# A nanobody against 5-formyltetrahydrofolate cyclo-ligase

A phenylalanine on a target loop, ringed by greasy nanobody side chains, is the landmark of this site. The target is 5-formyltetrahydrofolate cyclo-ligase from Carnobacteriaceae. All structures and outcomes here are computed, and no experiment supports them.

Target: MTKKEVRRHVLSKLCAISKERRYCVEQFFSEQLQCLPQWKEAQTVGITLSMFPEWETRGIIQLAIEQGKRIALPKVLTKEKMIFVYYALEDSVKKSVFGVEEPLGDDEVEHIDLLIVPGVAFNDKGYRLGFGGGYYDRYLASFKGNTVSFVSKEQCVDFPIEKHDIPVQQLIIENVGEYRV

Starting nanobody: QVQLQESGGGLVQAGGSLRLSCAASGNIGILFLMGWYRQAPGKERELVASIRYGGSTNYADSVKGRFTISRDNAKNTVYLQMNSLKPEDTAVYYCAASERYLSLIPKYGEEIFEYWGQGTQVTVSS

Predicted complex (target, then binder):
């Protein structure tokens, strides 16, 4: 399967997950994340404002802030460049005419301790298949902090790996032991 | 290849209502973004409303409160309910769709949409 075919297939599966299963999976991810030393030690956490069918991140954002951590949200500057900016609960986000939420602030972070990396599919070596824009692939090439991704059983599939792809350091996998064949 | 087919345009008196429909056909994945653009004579094409697969909607300021976008994911169809129509709503209305999942976007508008309909005329008489 090509990368495009894998994205289409996995995104279709993610869209079909019931609300009840999504809630349970999201609770599992939050619980497992909180057990990681990378989370416990992180002072600044990079994360997205998720949109369906991504796993919901707003609960994790609120939890991080309640624990005294700072949140960094992505902001696209150019076709090829993404930065992260600080976000506080009182800060406003702006919804684009296409429904994409972005932070209003311009306070670029200098350092992220833990980056929660979104993806469509993941293999058993920690490589991820992104959404096709290449922003995280380019950002990760020089990123020095810890990386973590949430992976459900639907997202465990094989796909072609490019020579310059960067694997995520830690996967939080729901339903470990199930394989996609 | 995905094809978009609009219907429901026509002539209506000011204050009236119309409902536009747009059905997608062909080799379709999930259309994560669907929307409506319009172009009046001598003006540039503008986004009227958009809707994501999960149901999140956005509207141009000029149509807020009067227009409602909705979609039927099983039929790959998007609708635009246009109420309280004004003469300035007169335009060709175009359906647009994209299979791209838009978690991060550049500031560009129409390049997001991969598929476009041929357009349907809406004329609002005073």
């Amino acid at each position: 399967m090509t990368k495009k075919e894998v994205r289409r297939h996995v995104l279709s599966k993610l869209c079909a997950i019931s609300k009840e299963r999504r809630y349970c999976v999201e609770q599992f991810f939050s619980e497992q994340l909180q057990c990681l030393p990378q989370w416990k030690e992180a002072q600044t956490v990079g994360i997205t404002l998720s949109m369906f069918p991504e796993w919901e991140t707003r609960g994790i954002i609120q939890l991080a802030i309640e624990q005294g951590k700072r949140i960094a949200l992505p902001k696209v500057l150019t076709k090829e460049k993404m930065i992260f900016v600080y976000y506080a609960l009182e800060d406003s986000v702006k919804k684009s005419v296409f429904g994409v939420e972005e932070p209003l602030g311009d306070d670029e972070v200098e350092h992220i301790d833990l980056l929660i990396v979104p993806g469509v599919a993941f293999n058993d070596k920690g490589y991820r298949l992104g959404f096709g824009g290449g922003y995280y692939d380019r950002y990760l090439a020089s990123f020095k902090g810890n990386t973590v991704s949430f992976v459900s059983k639907e997202q465990c599939v094989d796909f072609p790996i490019e020579k310059h792809d960067i694997p995520v350091q830690q996967l939080i996998i729901e339903n470990v032991g199930e394989y996609r064949v | 290849q995905v094809q978009l087919q609009e219907s429901g345009g026509g002539l209506v008196q000011a204050g009236g209502s119309l409902r536009l429909s747009c059905a997608a056909s062909g080799n379709i994945g999930i259309l994560f973004l669907m929307g409506w653009y319009r172009q009046a004579p001598g003006k540039e094409r503008e986004l009227v409303a958009s809707i994501r697969y999960g149901g999140s909607t956005n509207y141009a300021d000029s149509v807020k409160g009067r227009f409602t976008i909705s979609r039927d994911n099983a039929k790959n169809t998007v609708y635009l309910q246009m109420n309280s129509l004004k003469p300035e709503d007169t335009a060709v209305y175009y359906c647009a769709a994209s299979e791209r999942y838009l978690s991060l976007i550049p500031k560009y508008g129409e390049e997001i949409f991969e598929y476009w309909g041929q357009g349907t005329q809406v004329t609002v008489s005073s």

Numbering runs sequentially along each chain, without an antibody scheme. The landmark is target Phe98. Every substitution is in the binder, and each trial builds on, and is compared with, the best design so far.

## Along CDR3

Q: What follows from arginine 100 to asparagine with lysine 107 to arginine, where neither original residue steadily touches the target?

A: The pair is predicted to be helpful and is carried forward. Arg107 brushes target Leu77, Asn100 makes no lasting contact, and binder Asn58 gains a hydrogen bond to the backbone of target Val97. Neither substitution can be credited alone.

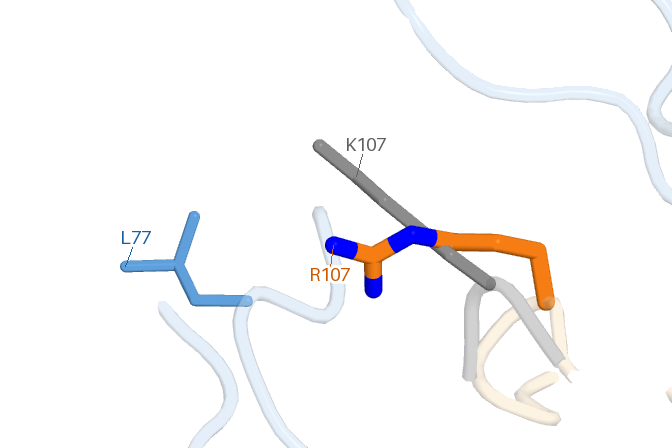
Lysine 107 to arginine near target Leu77, with the old side chain gray, the new one orange and target residues blue. In every panel, a dashed line is a polar contact in that particular model; the text follows the consensus of the predictions, so the two can differ.

Q: Binder Pro106 rests against target Val76 and Lys79. What does proline 106 to serine do?

A: It is predicted to be harmless, but is not kept. Serine loses those contacts while binder Tyr108 settles against target Thr78, perhaps compensating.

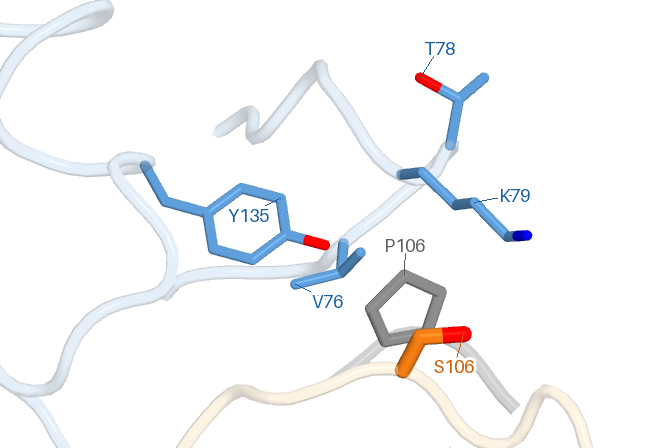
Proline 106 to serine, with target Val76, Thr78, Lys79 and Tyr135.

Q: What about leucine 102 to glycine with glutamate 114 to tyrosine? The leucine grazes target Met51 and Val100, and the glutamate grazes Lys4.

A: The variant scores about level and is set aside. Gly102 skims target Met51 and Glu54, and Tyr114 has no regular partner. Binder Tyr101 trades target Met51 and Phe52 for Leu11 and Val120, possibly an even exchange.

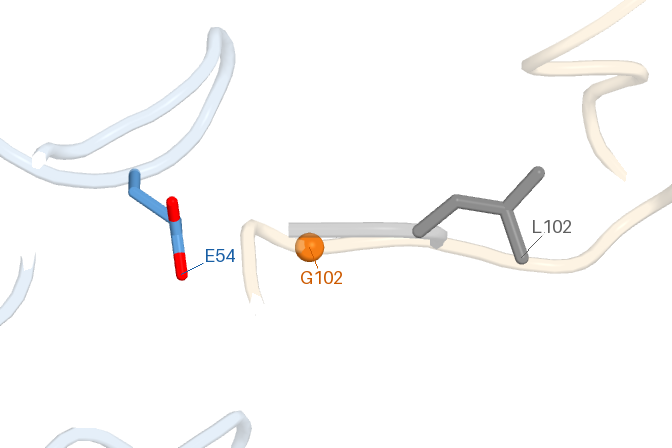
Leucine 102 to glycine near target Glu54, with the old binder overlaid on the new pose.

## Around the Phe98 loop

Q: Binder Arg52, in CDR2, lies against target Met51 and Gly99 and hydrogen-bonds to the Phe98 backbone. How does arginine 52 to serine fare?

A: It is predicted to be harmful and is dropped. Serine holds none of these contacts, probably because it is too short to reach the loop.

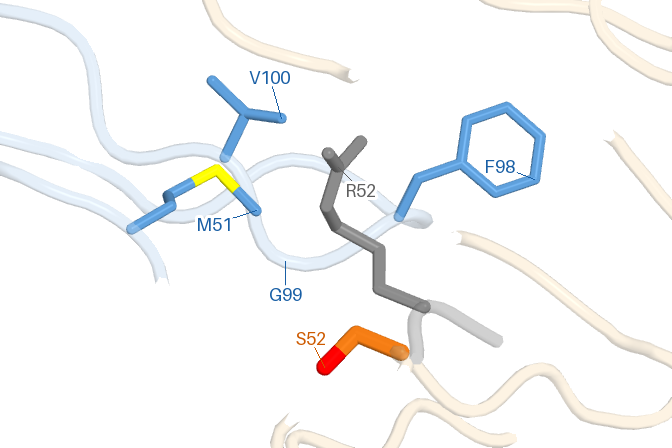
Arginine 52 to serine, with target Met51, Phe98, Gly99 and Val100.

Q: Binder Ile112, in CDR3, sits against target Phe98. What happens with isoleucine 112 to valine?

A: The prediction is essentially unchanged, and isoleucine stays. Valine still meets Phe98, so a slightly smaller hydrophobic group seems sufficient.

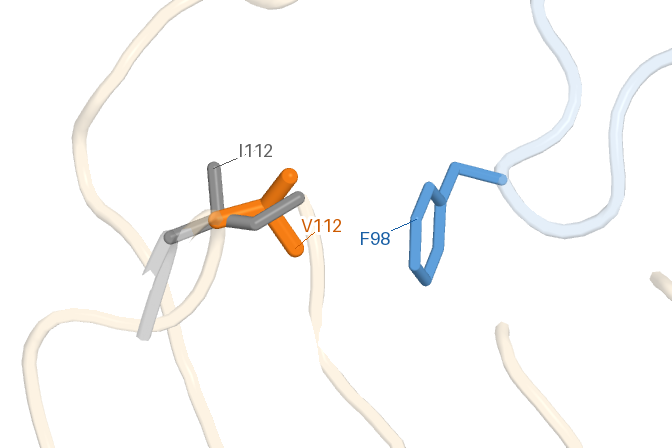
Isoleucine 112 to valine beside target Phe98.

## CDR1 and the target helix

Q: Binder Gly29 lightly touches target Arg8. What comes of glycine 29 to glutamine?

A: It scores below the best design so far and is discarded. Glutamine leans on Arg8, but binder Asn27 loses its backbone hydrogen bond to that residue, and binder Leu104 leaves target Tyr136. The added side chain may disturb a loop shape that glycine allows.

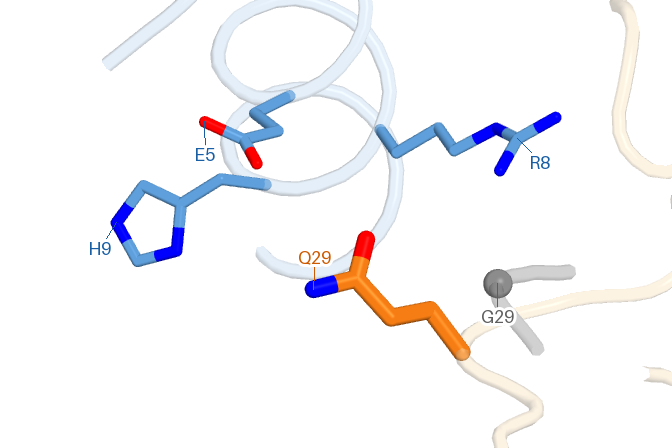
Glycine 29 to glutamine, with target Glu5, Arg8 and His9.

Q: Binder Phe32 nestles against target Leu11, Cys15 and Pro53, while binder Ser103 skims Met51, Val100 and Phe131. What is the effect of phenylalanine 32 to leucine with serine 103 to valine?

A: The pair is predicted to be very harmful and is dropped. Leu32 only grazes the ring's partners, Val103 skims Met51 and Val100, and binder Asn58 loses its hydrogen bond. Leucine may underfill the hydrophobic patch, though valine could share the blame.

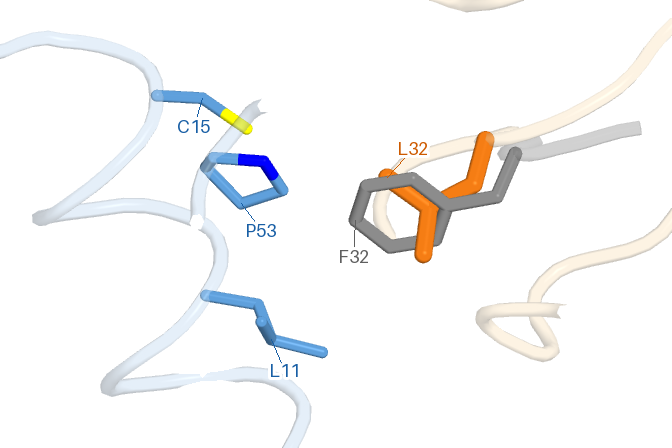
Phenylalanine 32 to leucine, with target Leu11, Cys15 and Pro53.

## The CDR2 face

Q: Binder Arg52 bonds to the backbone of target Phe98, and binder Asn58 to that of Val97. What follows from arginine 52 to aspartate with asparagine 58 to lysine?

A: This variant scores far below the best design so far and is discarded. It has no reliable modelled pose, so no contacts can be read. Losing arginine's reach would fit the serine result, but the lysine's share is unknown.

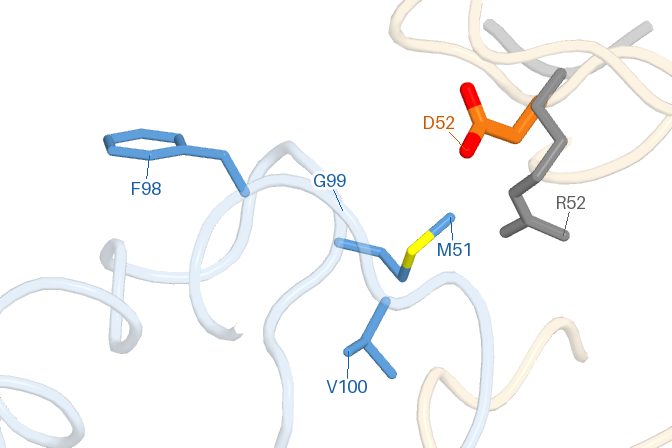
Arginine 52 to aspartate, with target Met51, Phe98, Gly99 and Val100.

Q: Binder Tyr53 covers target Cys15 and Phe52, and binder Arg107 brushes Leu77. How does tyrosine 53 to serine with arginine 107 to methionine fare?

A: The combination is predicted to be very harmful and is not kept. The binder cannot be placed with confidence. Removing an aromatic ring or a positive charge could each be responsible.

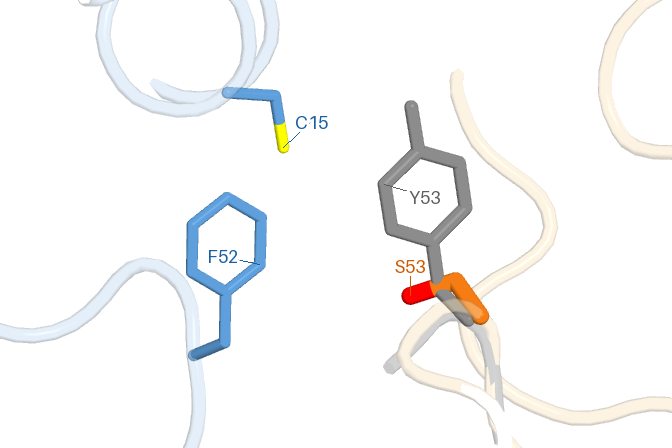
Tyrosine 53 to serine, with target Cys15 and Phe52.

## The CDR3 loop

Q: Binder Leu104 reaches among target Pro74, Val76, Met82, Tyr135 and Tyr136. What does leucine 104 to asparagine do?

A: It is predicted to be harmless, though it is not adopted. Asparagine merely grazes Val76 and Tyr135, suggesting that the leucine's extensive packing adds little.

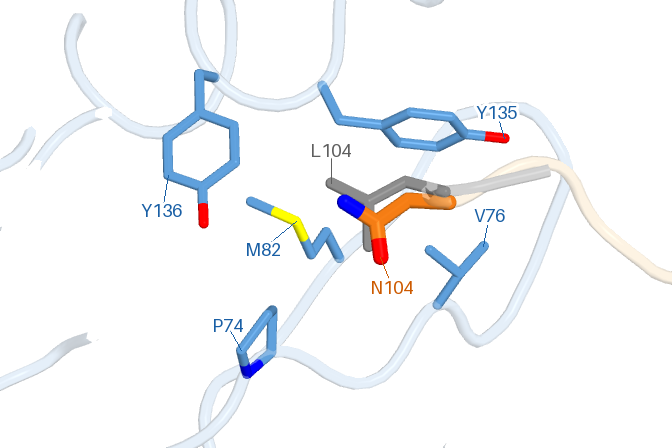
Leucine 104 to asparagine, with target Pro74, Val76, Met82, Tyr135 and Tyr136.

Q: Binder Arg107 has only its light touch on target Leu77. What about arginine 107 to glutamine alone?

A: It scores far below the best design so far, and arginine stays. No dependable pose emerges, which so light a contact does not explain. Positive charge may matter, since lysine and arginine both support a pose while the glutamine and methionine variants do not.

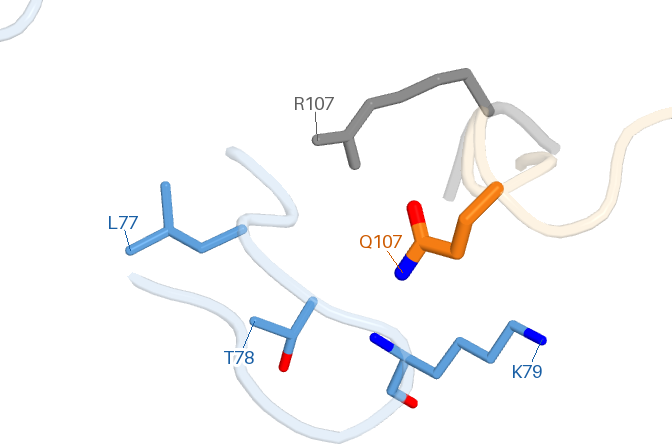
Arginine 107 to glutamine near target Leu77, Thr78 and Lys79, with the variant overlaid on the earlier design's pose.

Q: Binder Tyr101 contacts target Met51, Phe52, Pro53, Glu54 and Phe131, hydrogen-bonding to Glu54 and the Met51 backbone. What happens with tyrosine 101 to proline?

A: It is predicted to be helpful and joins the best design so far. Proline fits against target Leu11, Pro53 and Phe131. Binder Ser103 now meets Met51 and bonds to Glu54, and binder Tyr115 bonds to Lys4. Binder Ser56 and Asn58 lose their hydrogen bonds, and Leu104 leaves target Val76. Proline restricts the backbone, so it may hold CDR3 in a shape that suits this hydrophobic surface.

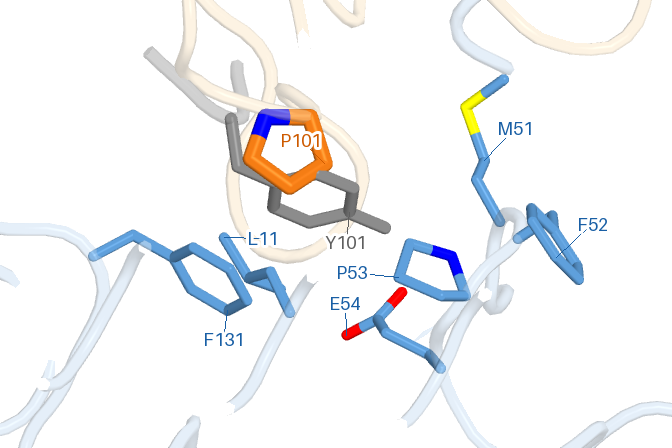
Tyrosine 101 to proline, with target Leu11, Met51, Phe52, Pro53, Glu54 and Phe131.

Q: Binder Thr57 has no steady partner, and binder Leu104 now lies against target Glu54, Pro118 and Phe131. What comes of threonine 57 to alanine with leucine 104 to glycine?

A: The pair scores above the best design so far and is carried forward. Ala57 stays clear of the target, and Gly104 skims target Ser96, Phe98 and Val100. Binder Leu102 settles against Met51 and Phe131 and binder Arg107 against Val76, while Ser103 lets go of Met51 and Glu54. Glycine may let the loop reseat, but its effect cannot be separated from the alanine's.

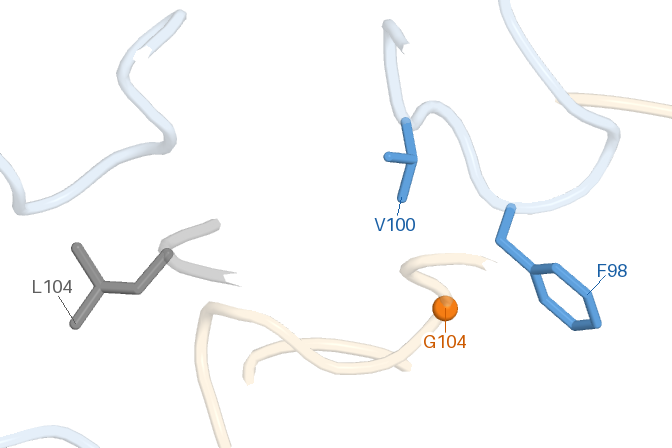
Leucine 104 to glycine near target Phe98 and Val100, with the old binder overlaid on the new pose.

## The hydrophobic patches and their edges

Q: Binder Leu33 touches target Phe98, and binder Tyr53 covers Cys15 and Phe52. What is the effect of leucine 33 to lysine with tyrosine 53 to aspartate?

A: Together they are predicted to be very harmful and are dropped. No trustworthy pose is found. Both put charge against nonpolar surface, where shedding water is costly, so either could be the cause.

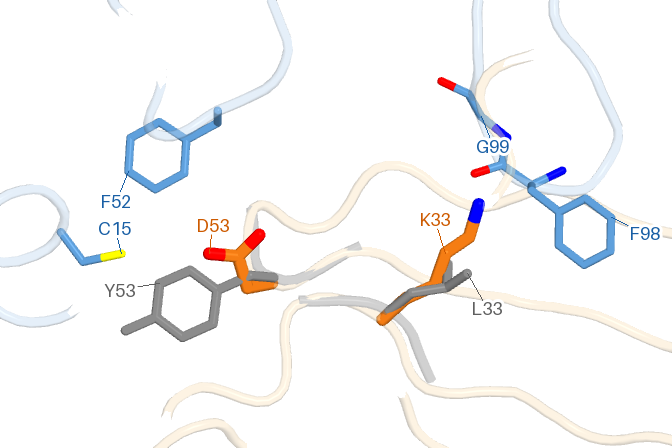
Tyrosine 53 to aspartate and leucine 33 to lysine near target Cys15, Phe52, Phe98 and Gly99, with the variant overlaid on the earlier design's pose.

Q: Binder Asn58 rests on target Val97, and binder Pro106 now on Glu102. How does asparagine 58 to isoleucine with proline 106 to lysine fare?

A: The variant scores below the best design so far and is set aside. Ile58 still meets Val97, but binder Ser50 loses its hydrogen bond to that residue's backbone. Lys106 only brushes target Val76, Glu102 and Tyr135. The lost bond may be the cost, though neither substitution is tested alone.

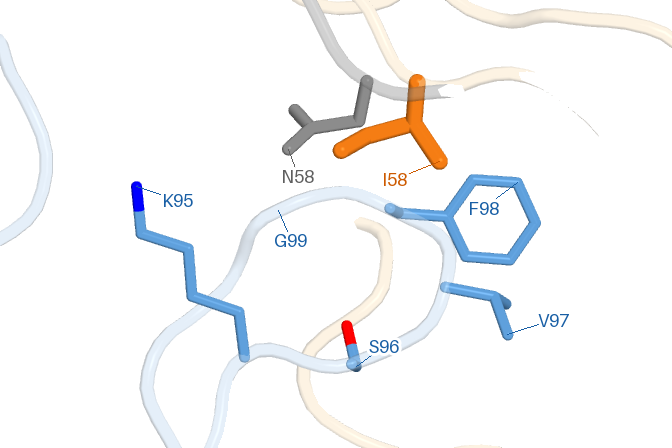
Asparagine 58 to isoleucine, with target Lys95, Ser96, Val97, Phe98 and Gly99.

Q: Binder Phe32 still sits against target Leu11, Cys15 and Pro53. What does phenylalanine 32 to tyrosine do?

A: It is predicted to be harmful, and phenylalanine stays. The pose shifts, and tyrosine keeps only Cys15. Binder Ile30 leaves target Ser12 and Cys15, and Asn27 loses its backbone bond to Arg8, despite new contacts from binder Pro101 and Leu102. The patch probably has little room for a polar hydroxyl.

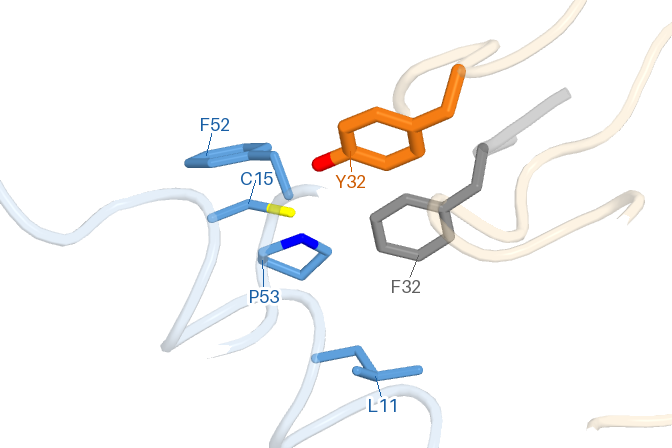
Phenylalanine 32 to tyrosine, with target Leu11, Cys15, Phe52 and Pro53.

## What this target wants

The best design overall carries Ala57, Asn100, Pro101, Gly104 and Arg107. It scores far above the start, with a confidently modelled interface.

Final nanobody: QVQLQESGGGLVQAGGSLRLSCAASGNIGILFLMGWYRQAPGKERELVASIRYGGSANYADSVKGRFTISRDNAKNTVYLQMNSLKPEDTAVYYCAASENPLSGIPRYGEEIFEYWGQGTQVTVSS

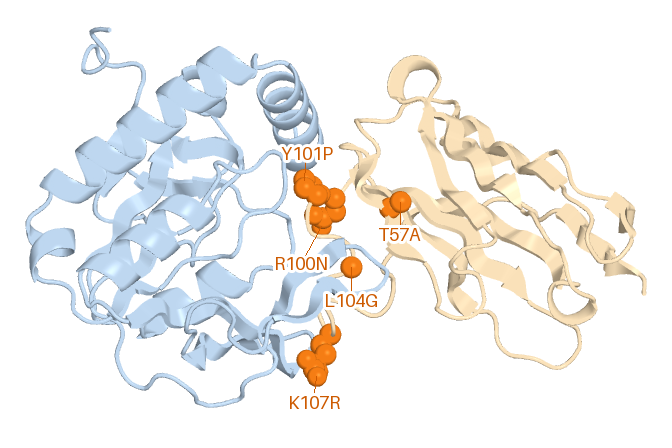
The final complex, with the target pale blue, the binder pale orange and side chains that differ from the start as orange spheres.

The predictions favor a hydrophobic collar around target Phe98, formed by binder Leu33, Leu47, Ile112 and Phe113, with valine tolerated at 112. Binder Ser50 and the long Arg52 hydrogen-bond to that loop's backbone.

Near target Cys15, they favor phenylalanine at binder position 32 and glycine at 29. Tyr53 also seems worth keeping, although it is never changed alone. Binder Asn27 and Glu99 hold target Arg8 through a hydrogen bond and a salt bridge.

In CDR3, they favor proline at 101 and a positive side chain at 107, while 104 needs no bulk. Binder Pro101 and Leu102 lie against target Phe131, and Asn100 bonds to its backbone.

They argue against shortening Arg52, neutralizing Arg107, enlarging Gly29, adding a hydroxyl to Phe32 and, less specifically, putting charges on the hydrophobic patches.